Scientist: The target is the endosomal/vacuolar adapter protein YPT35 from Sordariomycetes: MNIRKRYSEFDEFRRRLVQTFPGFEAAVPALPAKSVISKFRPRFLEKRRAGLQYFLNCIMLNPEFSGSPVLKDFLFN

The starting antibody Fv is: VH: EVQLQQSGTVLARPGTSVKMSCKASGYTFTRYYMHWVKQRPGQGLEWIGSIYPRSGRINYKQKFKGKAKLTAVTSASTAYMEVNSLTNEDSAVYYCTRFDVKKGLDYWGQGTLVTVSA VL: DIQMTQTTSSLSASLGDRVTIGCRASQDMIIIFNWYQQKPDGAVRLLIYYISNLASGVPSRFSGSGSGTHFSLTISNLEQEDIGTYFCHQQGINSSTFGSGTKLEIK

Where is the site?

Colleague: It spans helix and loop residues, mainly around Gly23 to Pro29 and Gln53 to Glu64. Target residues go unprefixed; H: and L: mark the antibody's heavy and light chains, each numbered sequentially. Every structure and verdict here comes from prediction rather than measurement. The starting design, our first incumbent, has no reliable pose, so its contacts are unknown.

Scientist: Is binding lower or higher after H:Arg31 to Met, H:Arg57 to Thr and L:Tyr50 to Ile?

Colleague: Neither; predicted binding is essentially the same. The pose remains uncertain, and the incumbent stays.

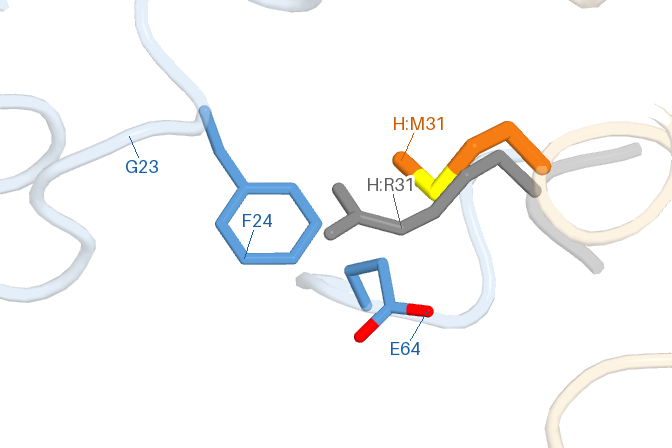
H:Arg31 to Met near Gly23, Phe24 and Glu64, with the old side chain gray, the new orange and target residues blue. Each close-up shows one of several predicted models, with close polar atoms joined by dashes; only those that persist from model to model count as bonds in the text.

Scientist: Is L:Ile31 to Ser, in CDR-L1, an improvement or a regression?

Colleague: Neither; it is predicted to perform on par, again without a dependable pose.

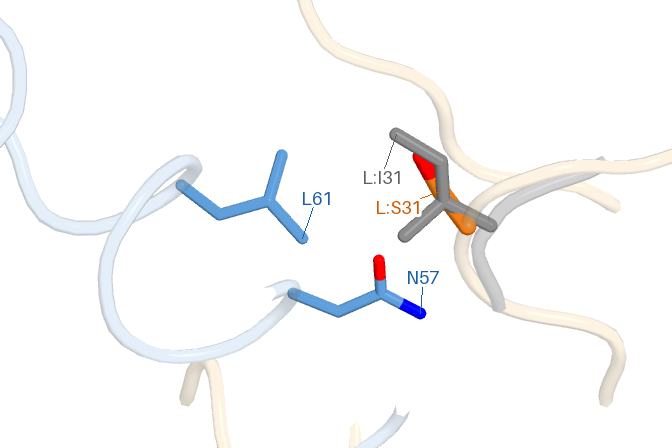
L:Ile31 to Ser, with target Asn57 and Leu61.

Scientist: Would a mutant with H:Val101 to Tyr and H:Lys102 to Trp, in CDR-H3, bind more weakly or more strongly?

Colleague: More weakly, the prediction suggests. No trustworthy contacts explain why these aromatics fare poorly.

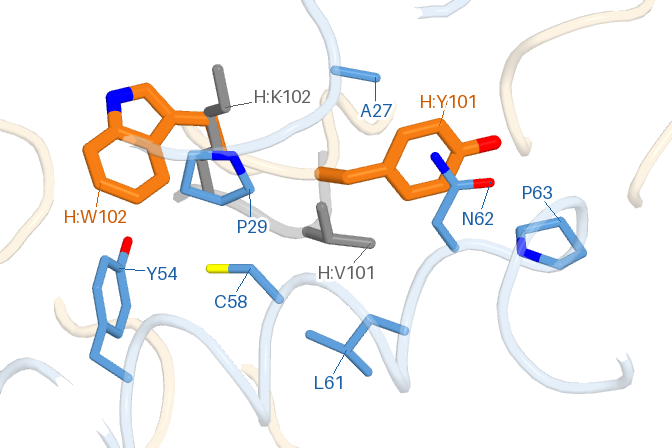
H:Val101 to Tyr and H:Lys102 to Trp, with target Ala27, Tyr54 and Leu61.

Scientist: Do H:Arg57 to Trp and L:Ile93 to Glu sacrifice binding strength?

Colleague: Yes, predicted strength is sacrificed. Net charge shifts negative, but without a pose the cause is unclear.

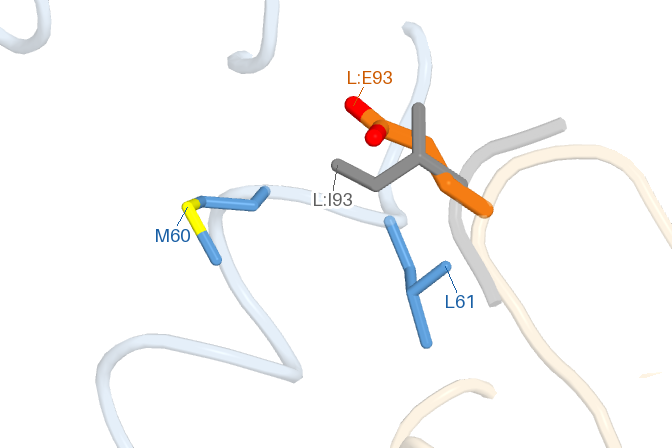
L:Ile93 to Glu, with target Met60 and Leu61.

Scientist: Is binding lower or higher after H:Tyr52 to Arg and L:Tyr50 to Arg?

Colleague: Lower, as modelled. Two aromatics become cations, with no reliable structure to show which matters.

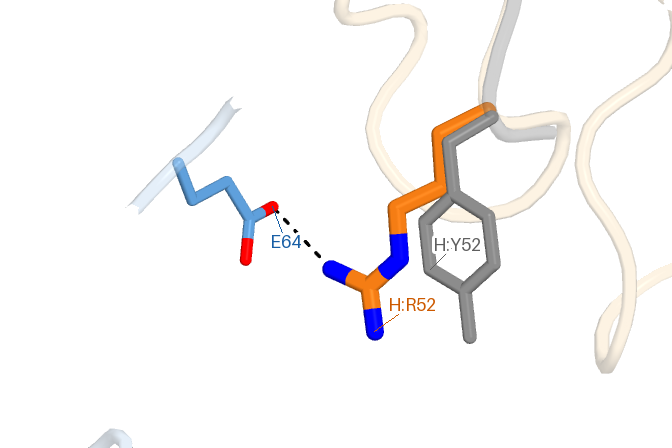
H:Tyr52 to Arg near target Glu64, with the old binder laid onto the new pose.

Scientist: Is H:Arg54 to Glu with L:Tyr50 to His an improvement or a regression?

Colleague: A predicted regression, which the unsettled pose cannot explain.

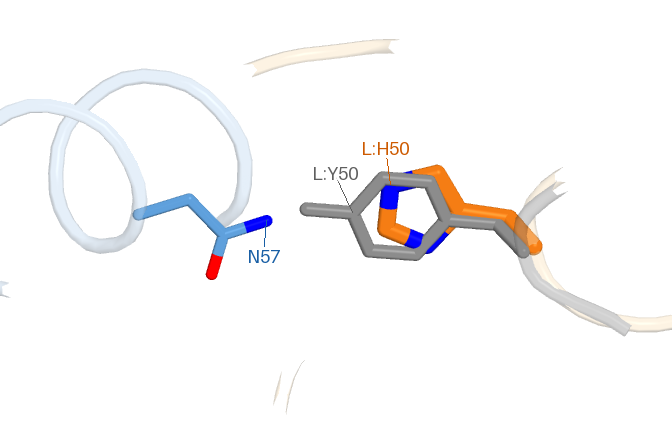
L:Tyr50 to His near target Asn57, with the old binder laid onto the new pose.

Scientist: Would H:Tyr33 to Arg with L:Ile31 to Leu make binding weaker or stronger?

Colleague: Far stronger, by prediction, and this mutant becomes the incumbent. A credible pose appears: H:Arg33 rests on Pro63, while L:Leu31 lies against Asn57, Met60 and Leu61 and makes a backbone hydrogen bond to Asn57. Leucine's shape may suit that largely hydrophobic patch, but neither substitution can take sole credit.

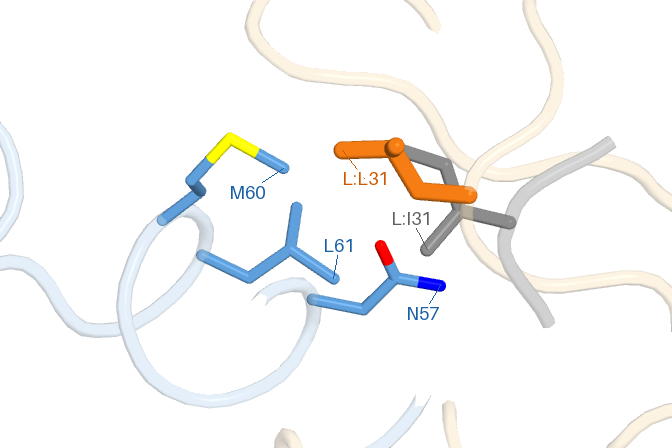
L:Ile31 to Leu, with target Asn57, Met60 and Leu61.

Scientist: H:Tyr52 touches Pro63 and hydrogen-bonds to Glu64, H:Phe99 contacts Leu61, and the H:Lys102 backbone bonds to Tyr54. Do H:Tyr52 to Ile, H:Phe99 to Arg and H:Lys102 to Pro sacrifice strength?

Colleague: Yes, the predicted loss is large, and the pose becomes uncertain again. Plausible causes include removing tyrosine's hydroxyl, placing charge against Leu61, and constraining the loop with proline, which lacks a backbone NH.

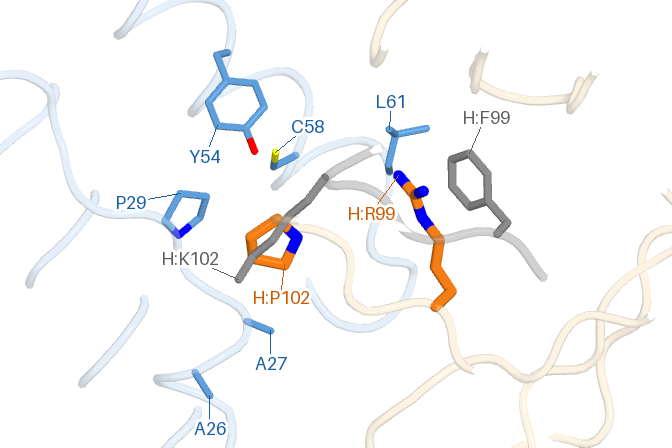
H:Phe99 to Arg and H:Lys102 to Pro, with target Ala26, Tyr54 and Leu61.

Scientist: L:Ile32 touches Leu61. Is binding lower or higher after L:Ile32 to Phe?

Colleague: Higher, as computed, so it is carried forward. The ring reaches both Tyr54 and Leu61, probably covering more hydrophobic surface. Elsewhere, H:Lys102 gains contact with Ala27 and Pro29, and L:Gln91 with Leu61, while H:Val101 eases off Cys58 and L:Ile93 off Met60.

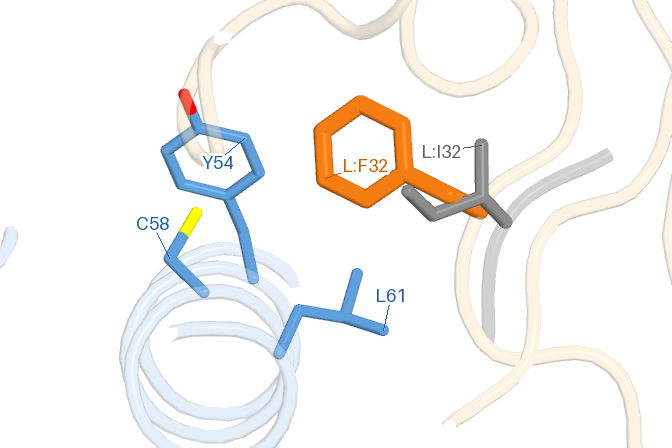
L:Ile32 to Phe, with target Tyr54, Cys58 and Leu61.

Scientist: L:Tyr50, in CDR-L2, leans on Tyr54 and hydrogen-bonds to Asn57. Is L:Tyr50 to Arg an improvement or a regression?

Colleague: A large predicted regression. Arginine still meets Tyr54, but the Asn57 bond disappears, and H:Lys102 loses its bond to the Ala26 backbone and its packing against Ala27 and Pro29. Tyrosine seems to help seat the wider interface.

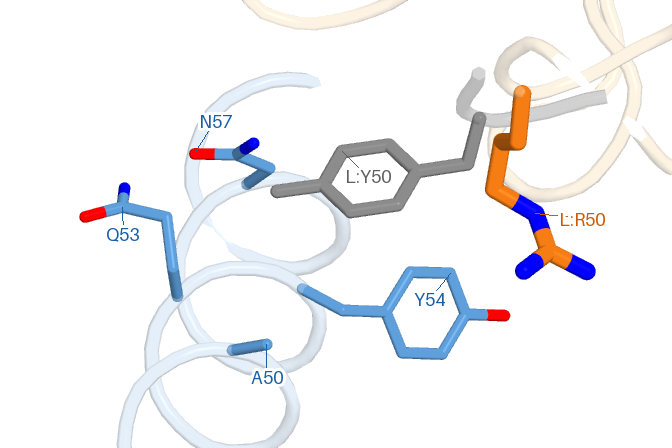
L:Tyr50 to Arg, with target Gln53, Tyr54 and Asn57.

Scientist: H:Arg31 hydrogen-bonds to the Gly23 backbone and lies against Phe24; L:Gln91 touches Leu61. Would H:Arg31 to Asn with L:Gln91 to Met make binding weaker or stronger?

Colleague: Weaker is the expectation. L:Met91 keeps the Leu61 contact, but H:Asn31 only grazes Phe24. Asparagine may be too short and polar to cover that ring, though the methionine could also contribute.

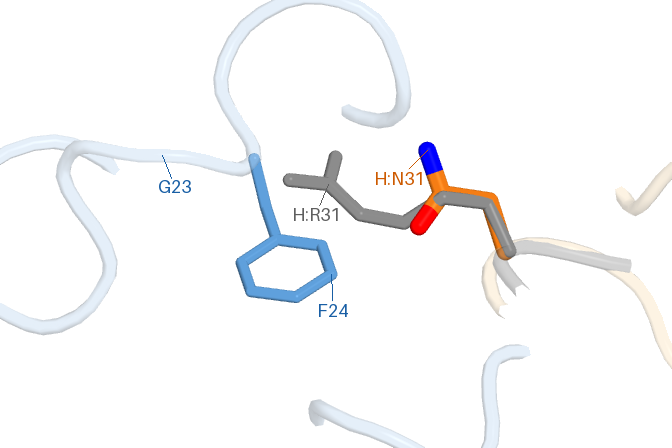
H:Arg31 to Asn, with target Gly23 and Phe24.

Scientist: Starting from those same Gly23 and Phe24 contacts, does H:Arg31 to Phe sacrifice strength?

Colleague: No, predicted strength is preserved, and the incumbent stays. Phenylalanine meets Phe24 without bonding to Gly23, suggesting that packing is enough here.

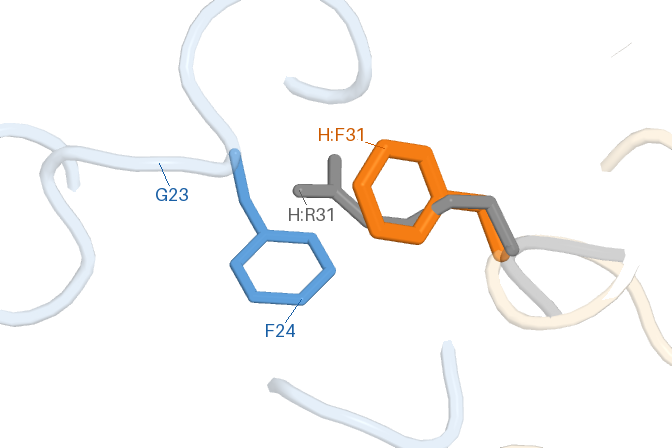
H:Arg31 to Phe, with target Gly23 and Phe24.

Scientist: L:Ile93, in CDR-L3, only brushes Met60 and Leu61. Is binding lower or higher after L:Ile93 to Arg?

Colleague: Neither; computed binding is essentially unchanged, so isoleucine stays. Arginine settles against Met60, perhaps at an edge where its charge can remain in water.

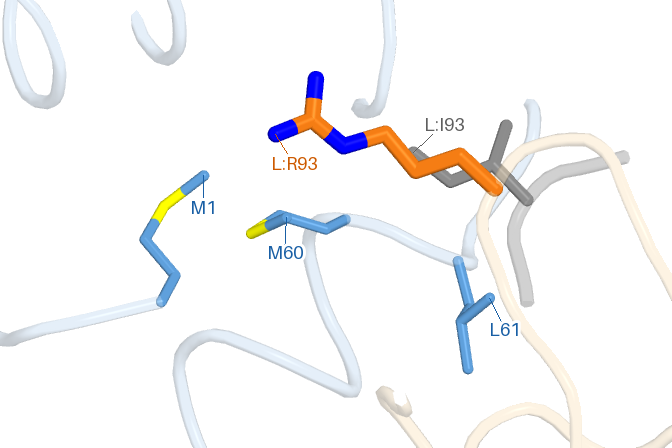
L:Ile93 to Arg, with target Met1, Met60 and Leu61.

Scientist: L:Leu31 covers Asn57, Met60 and Leu61, framework L:Tyr49 skims Tyr54, and L:Tyr50 engages Tyr54 and Asn57. Is combining L:Leu31 to Phe, L:Tyr49 to Asn and L:Tyr50 to Thr an improvement or a regression?

Colleague: A predicted regression. L:Phe31 keeps leucine's contacts, L:Asn49 makes no lasting contact, and L:Thr50 touches Tyr54 without bonding to Asn57. Nearby, L:Phe32 gains Asn57, and L:Ile93 replaces L:Gln91 against Leu61. The missing hydrogen bond is again a suspect, though the substitutions cannot be separated.

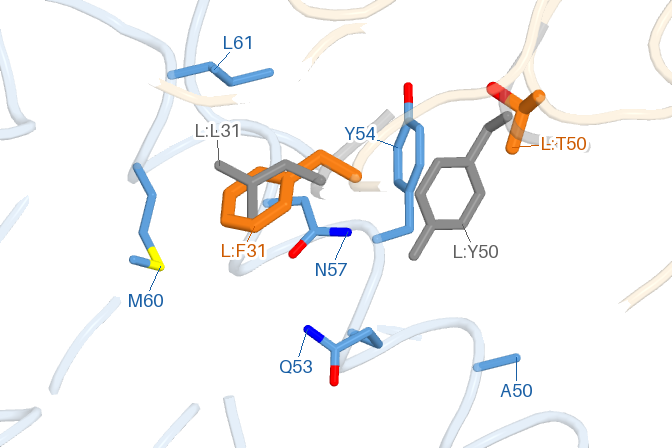
L:Leu31 to Phe and L:Tyr50 to Thr, with target Tyr54, Asn57, Met60 and Leu61.

Scientist: H:Val101 touches Leu61 and Asn62, while H:Arg31 and L:Leu31 sit as before. Would H:Arg31 to Ile, H:Val101 to Asn and L:Leu31 to Tyr make binding weaker or stronger?

Colleague: Stronger, as modelled, and all three enter the incumbent. H:Asn101 keeps valine's contacts and adds hydrogen bonds to the backbones of Ala27 and Cys58. H:Ile31 retains only Phe24, and L:Tyr31 preserves leucine's contacts. H:Lys102 also gains Cys58, and L:Ile93 regains Met60. An amide satisfying backbone groups is a plausible explanation, but its effect is not isolated.

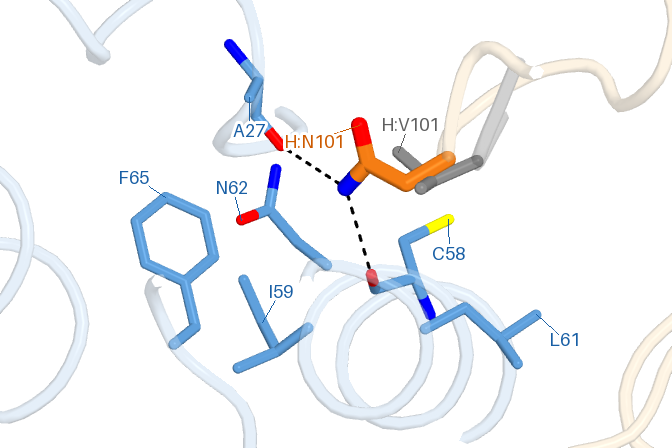
H:Val101 to Asn, with target Ala27, Cys58, Leu61 and Asn62.

Scientist: H:Ile31 rests on Phe24; H:Leu105 and L:Ser95 have no consistent target contact. Do H:Ile31 to Arg, H:Leu105 to Phe and L:Ser95 to Leu sacrifice strength?

Colleague: No, expected strength is preserved, and the incumbent stands. Arginine touches Gly23 and Phe24 and restores the Gly23 backbone bond. The other two remain off the target, which may be why their bulk brings no evident benefit.

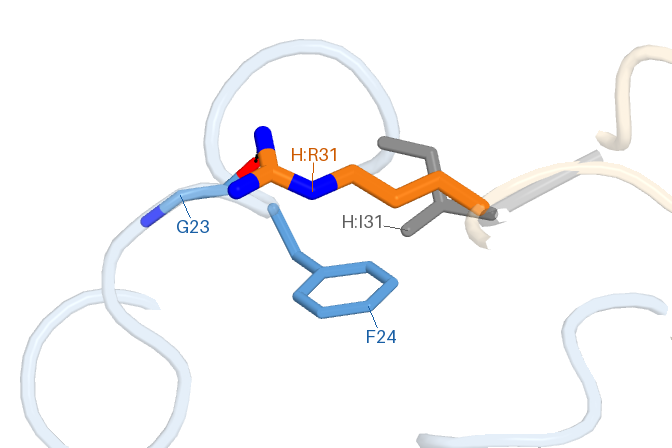
H:Ile31 to Arg, with target Gly23 and Phe24.

Scientist: Again starting from isoleucine on Phe24, is binding lower or higher after H:Ile31 to Arg alone?

Colleague: Neither; the prediction is essentially the same, so isoleucine stays. The Gly23 bond returns alongside Phe24 packing, with no clear gain. The earlier improvement therefore probably comes from H:Asn101, L:Tyr31 or both.

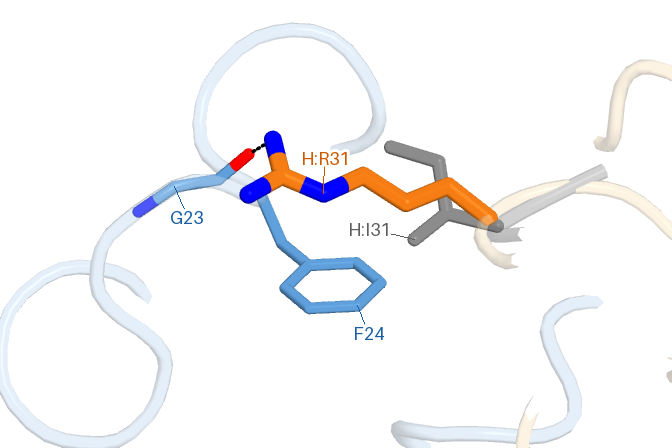
H:Ile31 to Arg, with target Gly23 and Phe24.

Scientist: Which design is best overall?

Colleague: The one carrying H:Ile31, H:Arg33, H:Asn101, L:Tyr31 and L:Phe32. It has a confidently modelled interface and is predicted to bind far better than the start: VH: EVQLQQSGTVLARPGTSVKMSCKASGYTFTIYRMHWVKQRPGQGLEWIGSIYPRSGRINYKQKFKGKAKLTAVTSASTAYMEVNSLTNEDSAVYYCTRFDNKKGLDYWGQGTLVTVSA VL: DIQMTQTTSSLSASLGDRVTIGCRASQDMIYFFNWYQQKPDGAVRLLIYYISNLASGVPSRFSGSGSGTHFSLTISNLEQEDIGTYFCHQQGINSSTFGSGTKLEIK

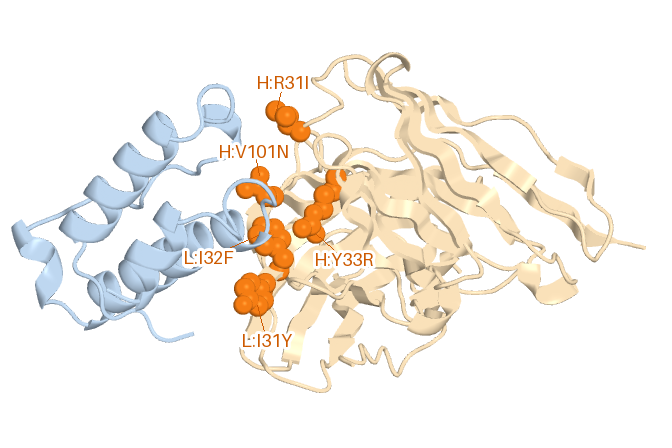
The final complex, target pale blue and binder pale orange, with side chains that differ from the start as orange spheres.

Scientist: What does this target want from a binder?

Colleague: The predictions favor hydrophobic cover over Tyr54, Met60 and Leu61: leucine or tyrosine at L:31, and phenylalanine at L:32 and H:99. Around it they favor hydrogen bonds, from L:Tyr50 to Asn57 and from H:Asn101 and H:Lys102 to the target backbone. H:Arg33 and H:Tyr52 cover Pro63, while Glu64 takes a hydrogen bond from H:Tyr52 and a salt bridge from H:Arg54.

H:31 accepts arginine, phenylalanine or isoleucine against Phe24, and L:93 accepts isoleucine or arginine. The predictions disfavor arginine at L:50 and, on evidence from combined substitutions only, threonine there, asparagine at H:31, paired bulky aromatics at H:101 and H:102, and replacing H:Tyr52, H:Phe99 and H:Lys102 together.